Minibinder design against a Trm112p-like protein

The starting design was a 91-residue helical minibinder that lay with its third and fourth helices against the Trm112p-like protein from Planctomycetes bacterium K23_9. All effects on binding described here were estimated from computed structures, and none has been tested experimentally.

Target sequence: MIDERFLALMQCPIDGTNLANADQVLVSSLNDLIANGQLRDRADQLIREPLEHALINEGGKWAFAIRNRIPSLIADEAIAIPDELRL

Starting binder sequence: SPREERIKALARKTIDRLANGPITKEVLREAVDAAREIYALTTNENHKKLAQAIVDYVNEHIDGLETEEEIKEVIDQLIAVFAAILSSLLN

The predicted pose of the binder on its target:
């Protein structure tokens, strides 16, 4: 989990809002979709690898994967959070 | 820019060192040195703030770290911050 001190200095590369740690329920739900081949990134590439953790933007629309302890804060690699999982 | 390329190279090297190196206070000190170098090189004000935050975070915690697990937690925070700087330059 990334410390709030650092999160306050990190911005979503898409909309400029601050980032927050995703909860484990959301991460688990996204991983279920990944396992079923049902999740694509913003560049329309199928996401094949599970997330260890994720960061989300303020509006809860975009997730950024953390894999091998490294966050992917690249706009094209962002995950659109399905509406049924938001909030 | 040559300056941005140096920052990207330093961030990549430092992430690799933090992720694959020994879990030691010395690795944290190396990361602080890298953050100070990024601070000196960058013209991006947000990257300056992130670099300074790395230095402050390590200085605040390092004397109190006693276990490998505690050091690993600090390492994980630093990996995330260096990755944020690198990603910003790659976007």
């Amino acid at each position: 989990m990334i410390d709030e001190r650092f999160l306050a200095l990190m911005q979503c590369p898409i909309d400029g809002t601050n980032l927050a740690n995703a909860d484990q329920v959301l991460v688990s739900s996204l991983n279920d979709l990944i396992a079923n081949g049902q999740l694509r990134d913003r560049a329309d590439q199928l996401i094949r690898e599970p997330l260890e953790h994720a960061l989300i933007n303020e509006g809860g629309k975009w997730a950024f994967a953390i894999r091998n302890r490294i966050p992917s804060l690249i706009a094209d690699e962002a995950i659109a959070i399905p509406d049924e999982l938001r909030l | 820019s040559p300056r941005e390329e140096r920052i990207k190279a330093l961030a990549r090297k430092t992430i690799d060192r933090l992720a694959n190196g020994p879990i030691t206070k010395e690795v944290l000190r190396e990361a602080v040195d890298a953050a100070r170098e990024i601070y000196a090189l960058t013209t991006n004000e947000n990257h300056k703030k992130l670099a300074q935050a790395i230095v402050d975070y390590v200085n605040e915690h390092i004397d109190g770290l006693e276990t490998e697990e505690e050091i690993k937690e600090v390492i994980d925070q630093l990996i995330a911050v260096f990755a944020a700087i690198l990603s910003s330059l790659l976007n």

Binder helix 3 ran along the target's Arg5, Phe6 and Leu9. Helix 4 reached from the target's first few residues and Met10 across to the loop spanning Arg69 to Ile74, which helix 1 also touched. The binder's last residue, Asn91, hydrogen-bonded to the target backbone at Leu73 and Ala75. Mutations below always refer to the binder.

With p.Tyr57Thr/p.Asn91Trp in place, the first candidate was predicted to bind far less well than the starting design. Tyr57 had rested against the target's Asp3, Arg5 and Phe6, whereas the shorter threonine kept Phe6 and hydrogen-bonded to Arg5 but no longer reached Asp3. Trp91 lost the asparagine's backbone hydrogen bonds and found no stable contact instead. Either change could have been costly, and neither was kept.

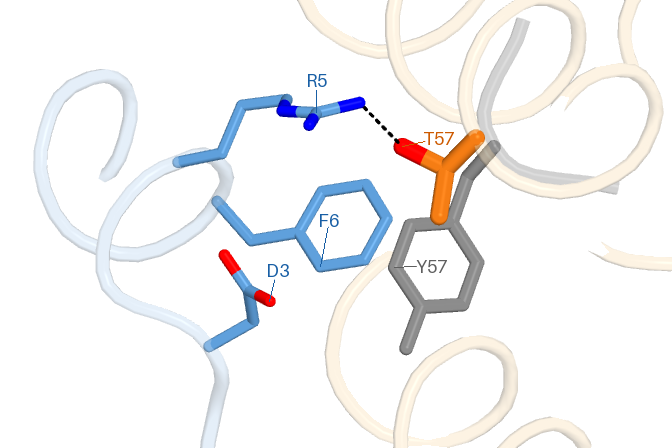
The p.Tyr57Thr site beside target Asp3, Arg5 and Phe6, with the old side chain gray, the new one orange and target residues blue. Here and below, any dashes link polar atoms that lie close in one sampled model; only those that persist from model to model count as bonds in the text.

The mutations p.Ala34Lys/p.Lys49Gln seemed to help binding in the model. Position 34, in helix 2, made no lasting contact with the target before or after, and Gln49 lay against the target's Leu9 as the lysine had. A neutral side chain may suit that hydrophobic neighbor better, but the contacts did not explain the gain or show which mutation supplied it. This candidate became the best design so far.

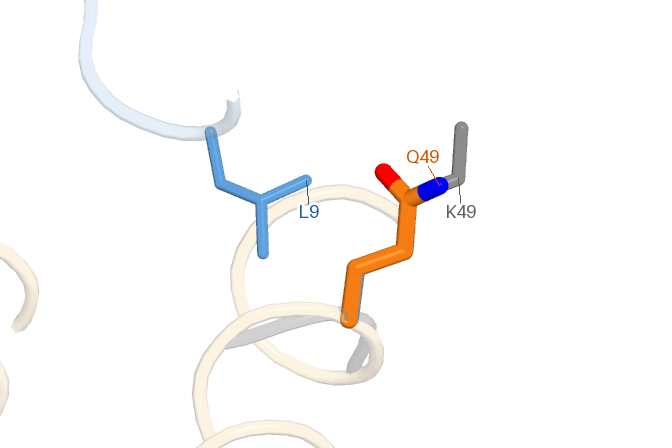
The p.Lys49Gln site beside target Leu9.

Introduced into that design, p.Val81Ser/p.Leu90Ile produced no net change in predicted binding. Ser81 still touched the target's Phe6 but lost the valine's contact with Met10, while Ile90 met the target's Ile74 as the leucine had. Elsewhere, binder Lys72 came against target Arg69 and binder Ala19 lost its backbone hydrogen bond to that arginine. The pair appeared tolerable but was not adopted.

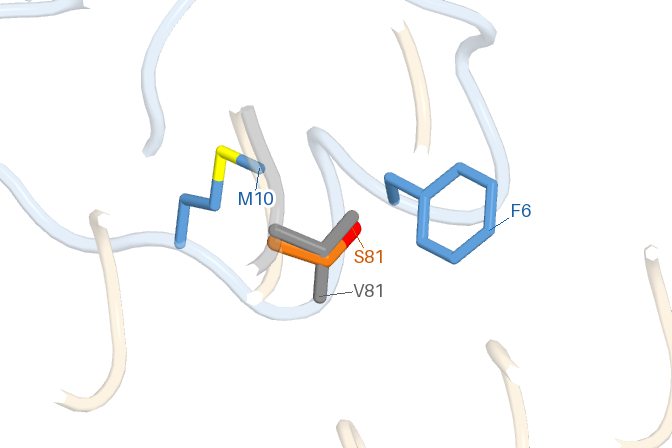
The p.Val81Ser site beside target Phe6 and Met10.

With p.Asn46Phe, the binder was predicted to underperform the best design so far. Asn46 had hydrogen-bonded to the backbone of target Leu9. A phenyl ring cannot make that bond, and it only grazed Leu9 and Met10, while binder Gln49 also lost touch with Leu9. A specific polar interaction had apparently been traded for very little packing, and the asparagine stayed.

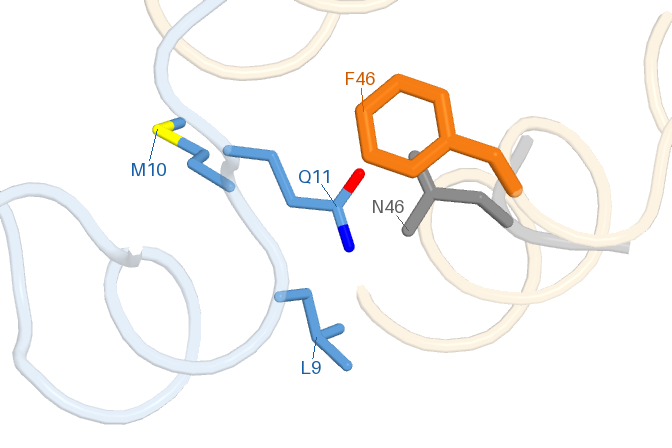
The p.Asn46Phe site beside target Leu9, Met10 and Gln11.

The mutation p.Ser87Leu seemed to hurt modeled binding. Ser87 had sat against target Leu73 and hydrogen-bonded to its backbone, but the leucine only brushed Ile70, Pro71 and Leu73. Binder Ile15 and Ile79 lost target Ile70, although binder Ala83 gained it, and the Ala19 bond to target Arg69 disappeared. The larger side chain probably disturbed the seating of the whole loop, and it was dropped.

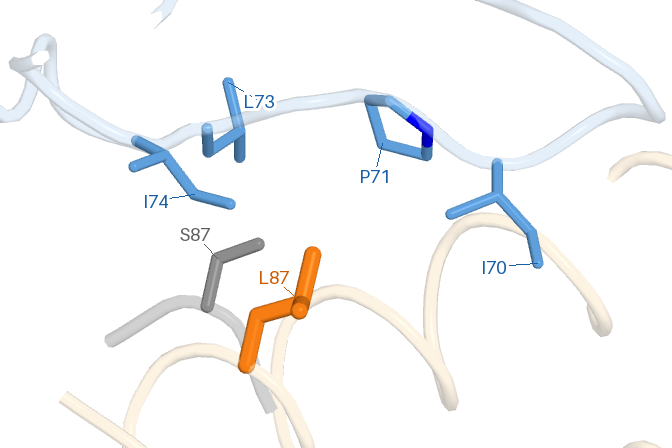
The p.Ser87Leu site beside target Ile70, Pro71, Leu73 and Ile74.

Adding p.Glu60Lys/p.Ile79Asn to the best design so far produced a large predicted loss in binding. Glu60 had formed a salt bridge with target Arg5, and the lysine put a positive charge there instead. Ile79 had leaned on target Arg69 and Ile70, which the polar asparagine hardly reached. Both changes were chemically unfavorable, so this discarded candidate could not by itself apportion the loss.

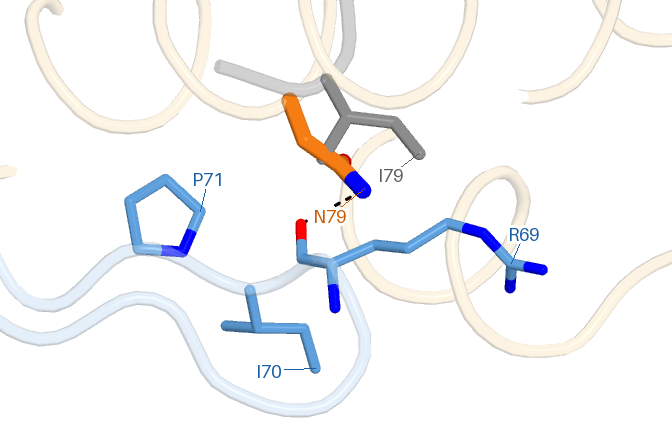
The p.Ile79Asn site beside target Arg69, Ile70 and Pro71.

Carrying p.Gln49Leu/p.Asn91Phe, the binder fell far below the best design so far in predicted binding. Leu49 preserved the contact with target Leu9. Phe91 still touched target Ile74 but could not hydrogen-bond to the backbone of Leu73 and Ala75, and binder Leu90 lost Ile74. The pair was rejected. Both aromatic replacements of Asn91 had now accompanied large losses, suggesting that its hydrogen bonds mattered, though neither was tried alone.

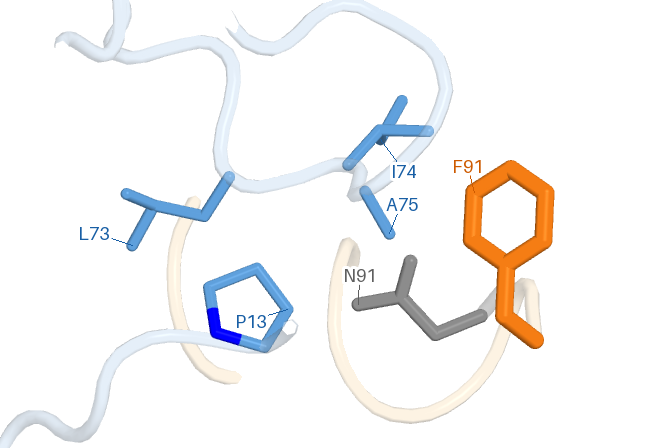
The p.Asn91Phe site beside target Pro13, Leu73, Ile74 and Ala75.

On its own, p.Glu60Lys seemed neutral for predicted binding and was not carried forward. The salt bridge to target Arg5 again gave way to neighboring positive charges, evidently at little cost, perhaps because both flexible side chains could turn toward solvent. This pointed to p.Ile79Asn as the main source of the earlier pair's loss.

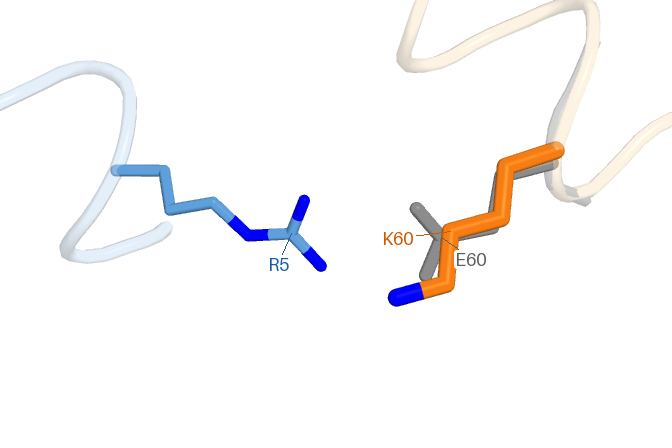
The p.Glu60Lys site beside target Arg5.

Introduced into the best design so far, p.Ala19Leu produced a predicted gain in binding. Ala19, in helix 1, had made a backbone hydrogen bond to target Arg69. The leucine replaced this with packing against both Arg69 and Ile70. Its extra reach probably covered more of the isoleucine and the nonpolar stem of the arginine. Leu19 was kept in all later candidates.

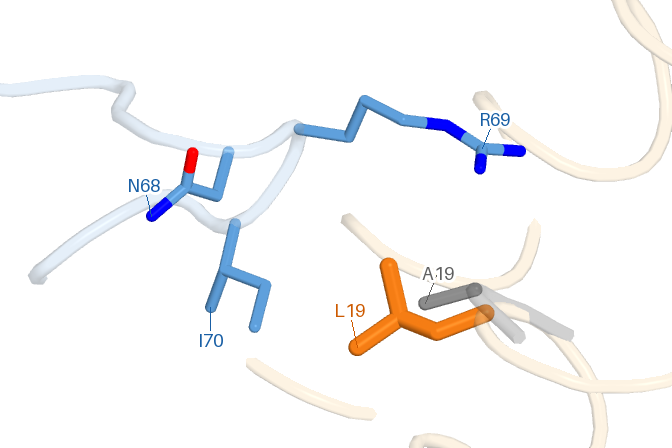
The p.Ala19Leu site beside target Asn68, Arg69 and Ile70.

With p.Ala84Val/p.Ser87Asp, the binder was expected to bind much more weakly than the best design so far. Val84 added target Leu73 to the alanine's contact with Met10, but Asp87 only skimmed Pro71, Ser72 and Leu73. Binder Leu19 and Ile79 lost target Ile70, and binder Val81 lost Met10. The loss of Ile70 contacts echoed p.Ser87Leu, making the larger, charged residue at 87 a plausible cause. Neither mutation was retained.

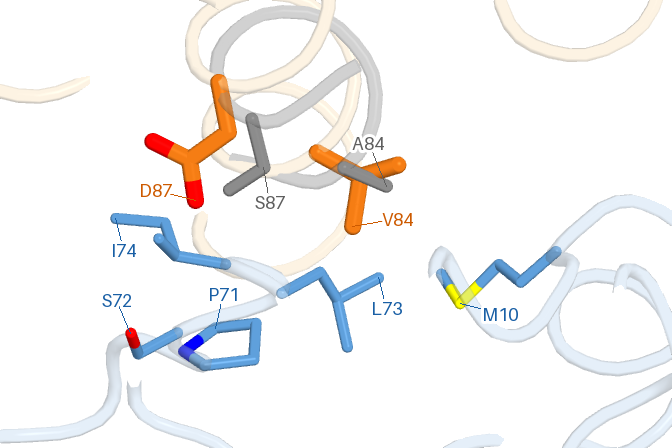
The p.Ala84Val/p.Ser87Asp sites beside target Met10, Pro71, Ser72, Leu73 and Ile74.

The pair p.Ala51Leu/p.Ile79Val seemed to improve computed binding. Position 51 had no persistent target contact with either side chain. Val79 gave up target Arg69 but, unlike the earlier asparagine, kept a hydrophobic contact with Ile70. Binder Ser87 regained its hydrogen bond to the target's Leu73 backbone, binder Lys72 was no longer near the like-charged Arg69, and binder Val81 lost Met10. The loop may have settled more comfortably, though neither mutation could be credited separately. Both entered the best design so far.

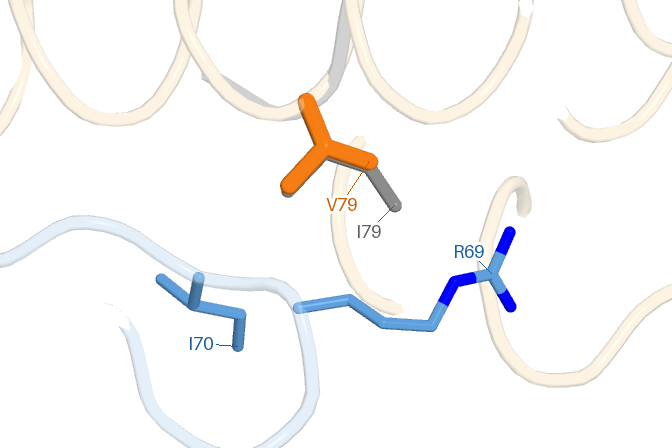
The p.Ile79Val site beside target Arg69 and Ile70.

Placed in that design, p.Tyr57Phe/p.Asp76Glu produced a large loss in predicted binding. Without the hydroxyl, Phe57 kept target Asp3 and Phe6 but lost Arg5. Glu76 retained the salt bridge to target Arg69 and also lay against it. However, binder Lys72 again neared Arg69, and the contacts from binder Ile15 to Ile70, Leu19 to Arg69 and Ser87 to the Leu73 backbone vanished. The longer acid may have shifted the loop, or the tyrosine hydroxyl may have been important. Both original residues stayed.

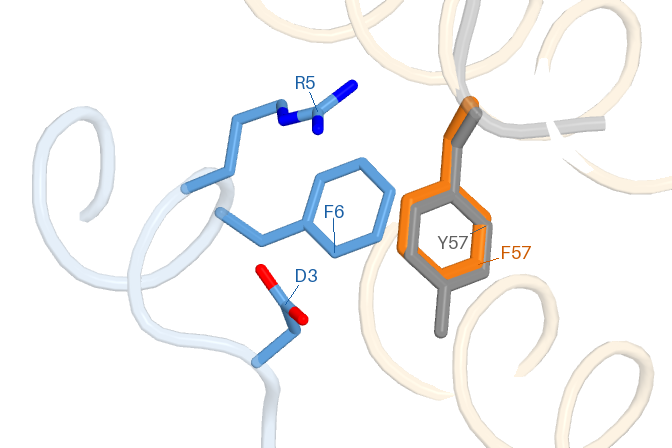
The p.Tyr57Phe site beside target Asp3, Arg5 and Phe6.

With p.Ala53Val/p.Ala84Glu, the modeled binder underperformed the best design so far. Val53 touched target Arg5 and Leu9 as well as Phe6, and Glu84 kept the contact with Met10. New contacts appeared elsewhere, including binder Leu50 and Ile54 with Phe6, but binder Tyr57 and Gln77 lost target Asp3 and binder Ala80 lost Pro71. Added bulk or a charge beside methionine may have been responsible, and the pair was set aside.

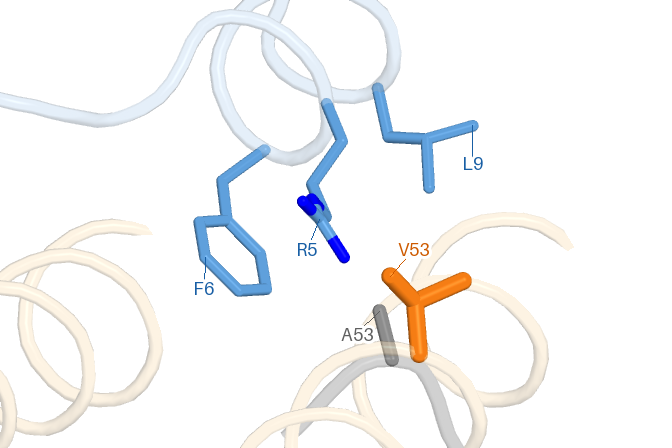
The p.Ala53Val site beside target Arg5, Phe6 and Leu9.

The mutation p.Ala84Phe seemed to leave predicted binding about where it was. The ring reached beyond target Met10 to Gln11 and Leu73, while binder Asn46 bonded to Gln11 and binder Leu50 gained Phe6 and Met10. In exchange, binder Ala80 and Ala83 lost target Pro71, and Tyr57 lost Asp3. The site could evidently hold a large nonpolar group, but gains and losses seemed to cancel, so alanine remained.

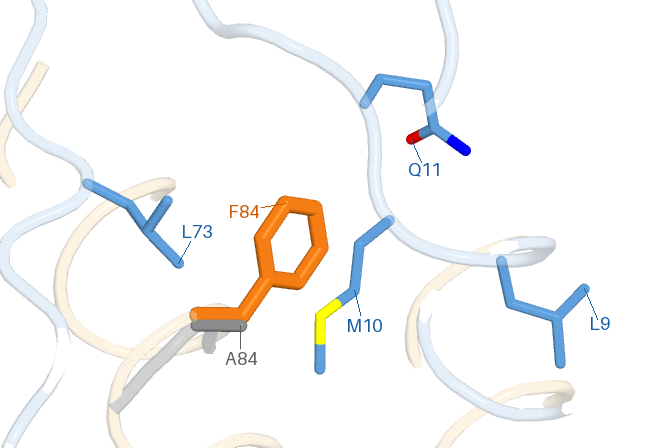
The p.Ala84Phe site beside target Leu9, Met10, Gln11 and Leu73.

Introduced into the best design so far, p.Ile54Met/p.Gln77Thr lowered predicted binding. Position 54 stayed at the fringe of target Phe6. Gln77 had hydrogen-bonded to the backbone of target Met1 and Asp3 and nestled against Ile2, Asp3 and Phe6, whereas the short threonine kept only Phe6. Binder Tyr57 also lost Asp3 and Arg5. Despite some new contacts near target Met10 and Gln11, a looser hold on the N-terminus was the likely cause. The candidate was not kept.

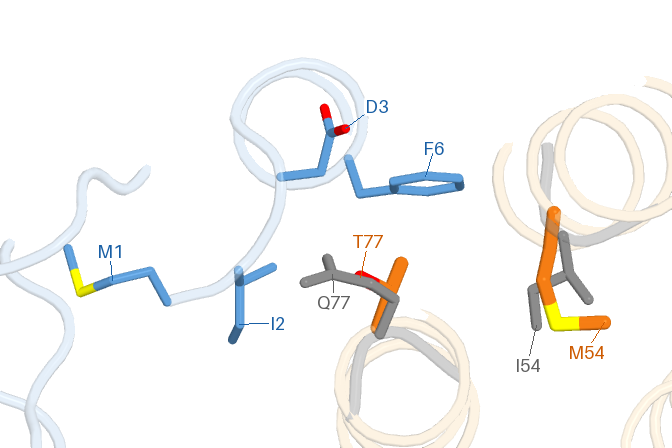
The p.Ile54Met/p.Gln77Thr sites beside target Met1, Ile2, Asp3 and Phe6.

With p.Gln77Arg alone, the binder was predicted to fall far short of the best design so far. Arginine formed a salt bridge with target Asp3 and still touched Phe6, but it lost Ile2 and the backbone hydrogen bonds. The contacts from binder Tyr57 to Asp3, Glu60 to Arg5 and Ala80 to Pro71 also went. A matching charge apparently could not replace the fit of the glutamine amide, which was retained.

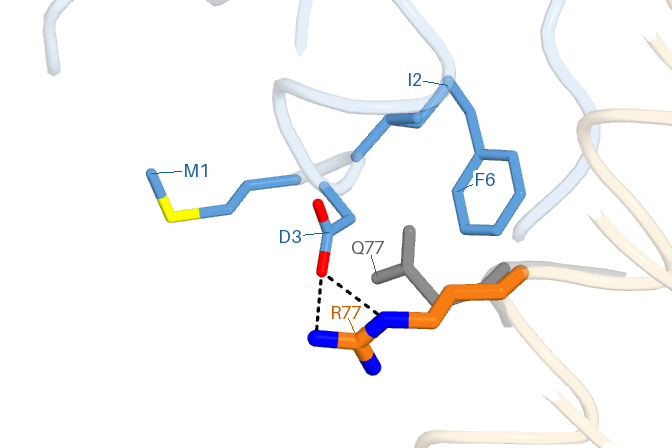
The p.Gln77Arg site beside target Met1, Ile2, Asp3 and Phe6.

The mutation p.Ser87Ala looked neutral for binding in the model and was not adopted. Alanine stayed against target Leu73 without the serine's hydrogen bond, while binder Ala83 lost Pro71 and Asn91 lost its packing with Ile74. Considered with the leucine and aspartate candidates, this suggested that small size mattered more at 87 than the hydroxyl did.

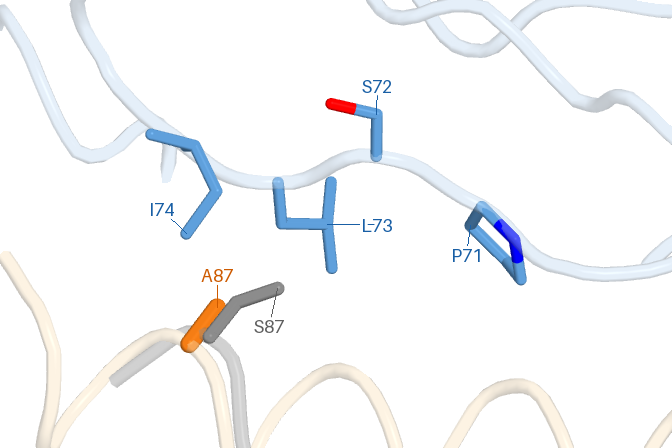
The p.Ser87Ala site beside target Pro71, Ser72, Leu73 and Ile74.

Adding p.Ile54Phe/p.Val81Lys produced a large predicted loss in binding. Ile54 had been marginally in reach of target Phe6, and Val81 had rested against it. The candidate could not be placed reliably on the target, so its new contacts were unknown. Crowding and a charge at this hydrophobic patch were plausible causes, and the pair was rejected.

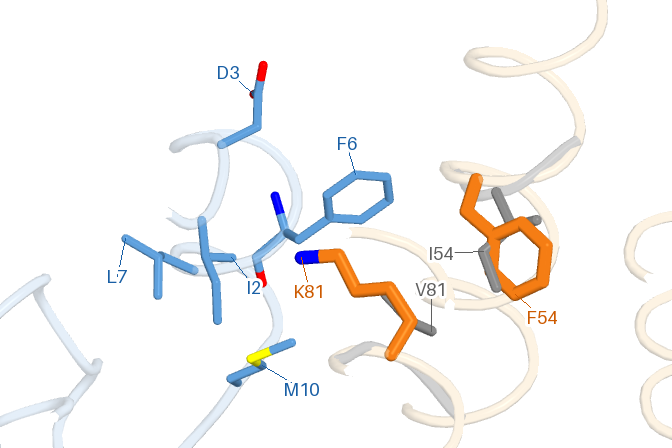
The p.Ile54Phe/p.Val81Lys variant laid onto the earlier design's pose, beside target Ile2, Asp3, Phe6, Leu7 and Met10.

The best design overall carried p.Ala19Leu/p.Ala34Lys/p.Lys49Gln/p.Ala51Leu/p.Ile79Val. It was predicted to bind far better than the starting design, and its interface was modeled with confidence.

Final binder sequence: SPREERIKALARKTIDRLLNGPITKEVLREAVDKAREIYALTTNENHKQLLQAIVDYVNEHIDGLETEEEIKEVIDQLVAVFAAILSSLLN

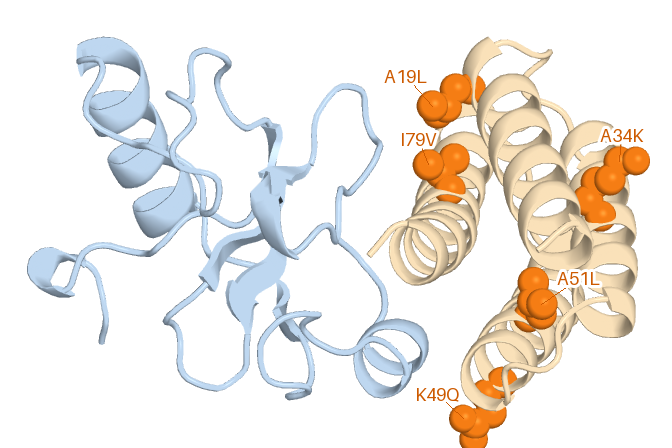
The final complex, with the target pale blue, the binder pale orange and side chains that differ from the start as orange spheres.

For this target, the predictions favored nonpolar cover for Ile70 and the stem of Arg69, supplied by binder Ile15, Leu19 and Val79, with Asp76 pairing with the arginine. They also favored binder amides that hydrogen-bond to target backbone: Gln77 at Met1 and Asp3, Asn46 at Leu9 and, less certainly, Asn91 at Leu73 and Ala75. Around target Phe6, the preferred designs kept binder Ala53, Tyr57 and Val81, although these were changed only in pairs. Binder position 87 did best with a small serine or alanine, while a charge reversal at 60 and a phenylalanine at 84 made little difference.

The predictions argued against aromatic rings in place of the bonding asparagines, arginine or threonine at 77, a polar residue at 79, larger side chains at 87 and possibly a charge at 81. New contacts, even a salt bridge, brought no predicted benefit when they came at the expense of the hold on the target's N-terminus or its Arg69 to Ile74 loop.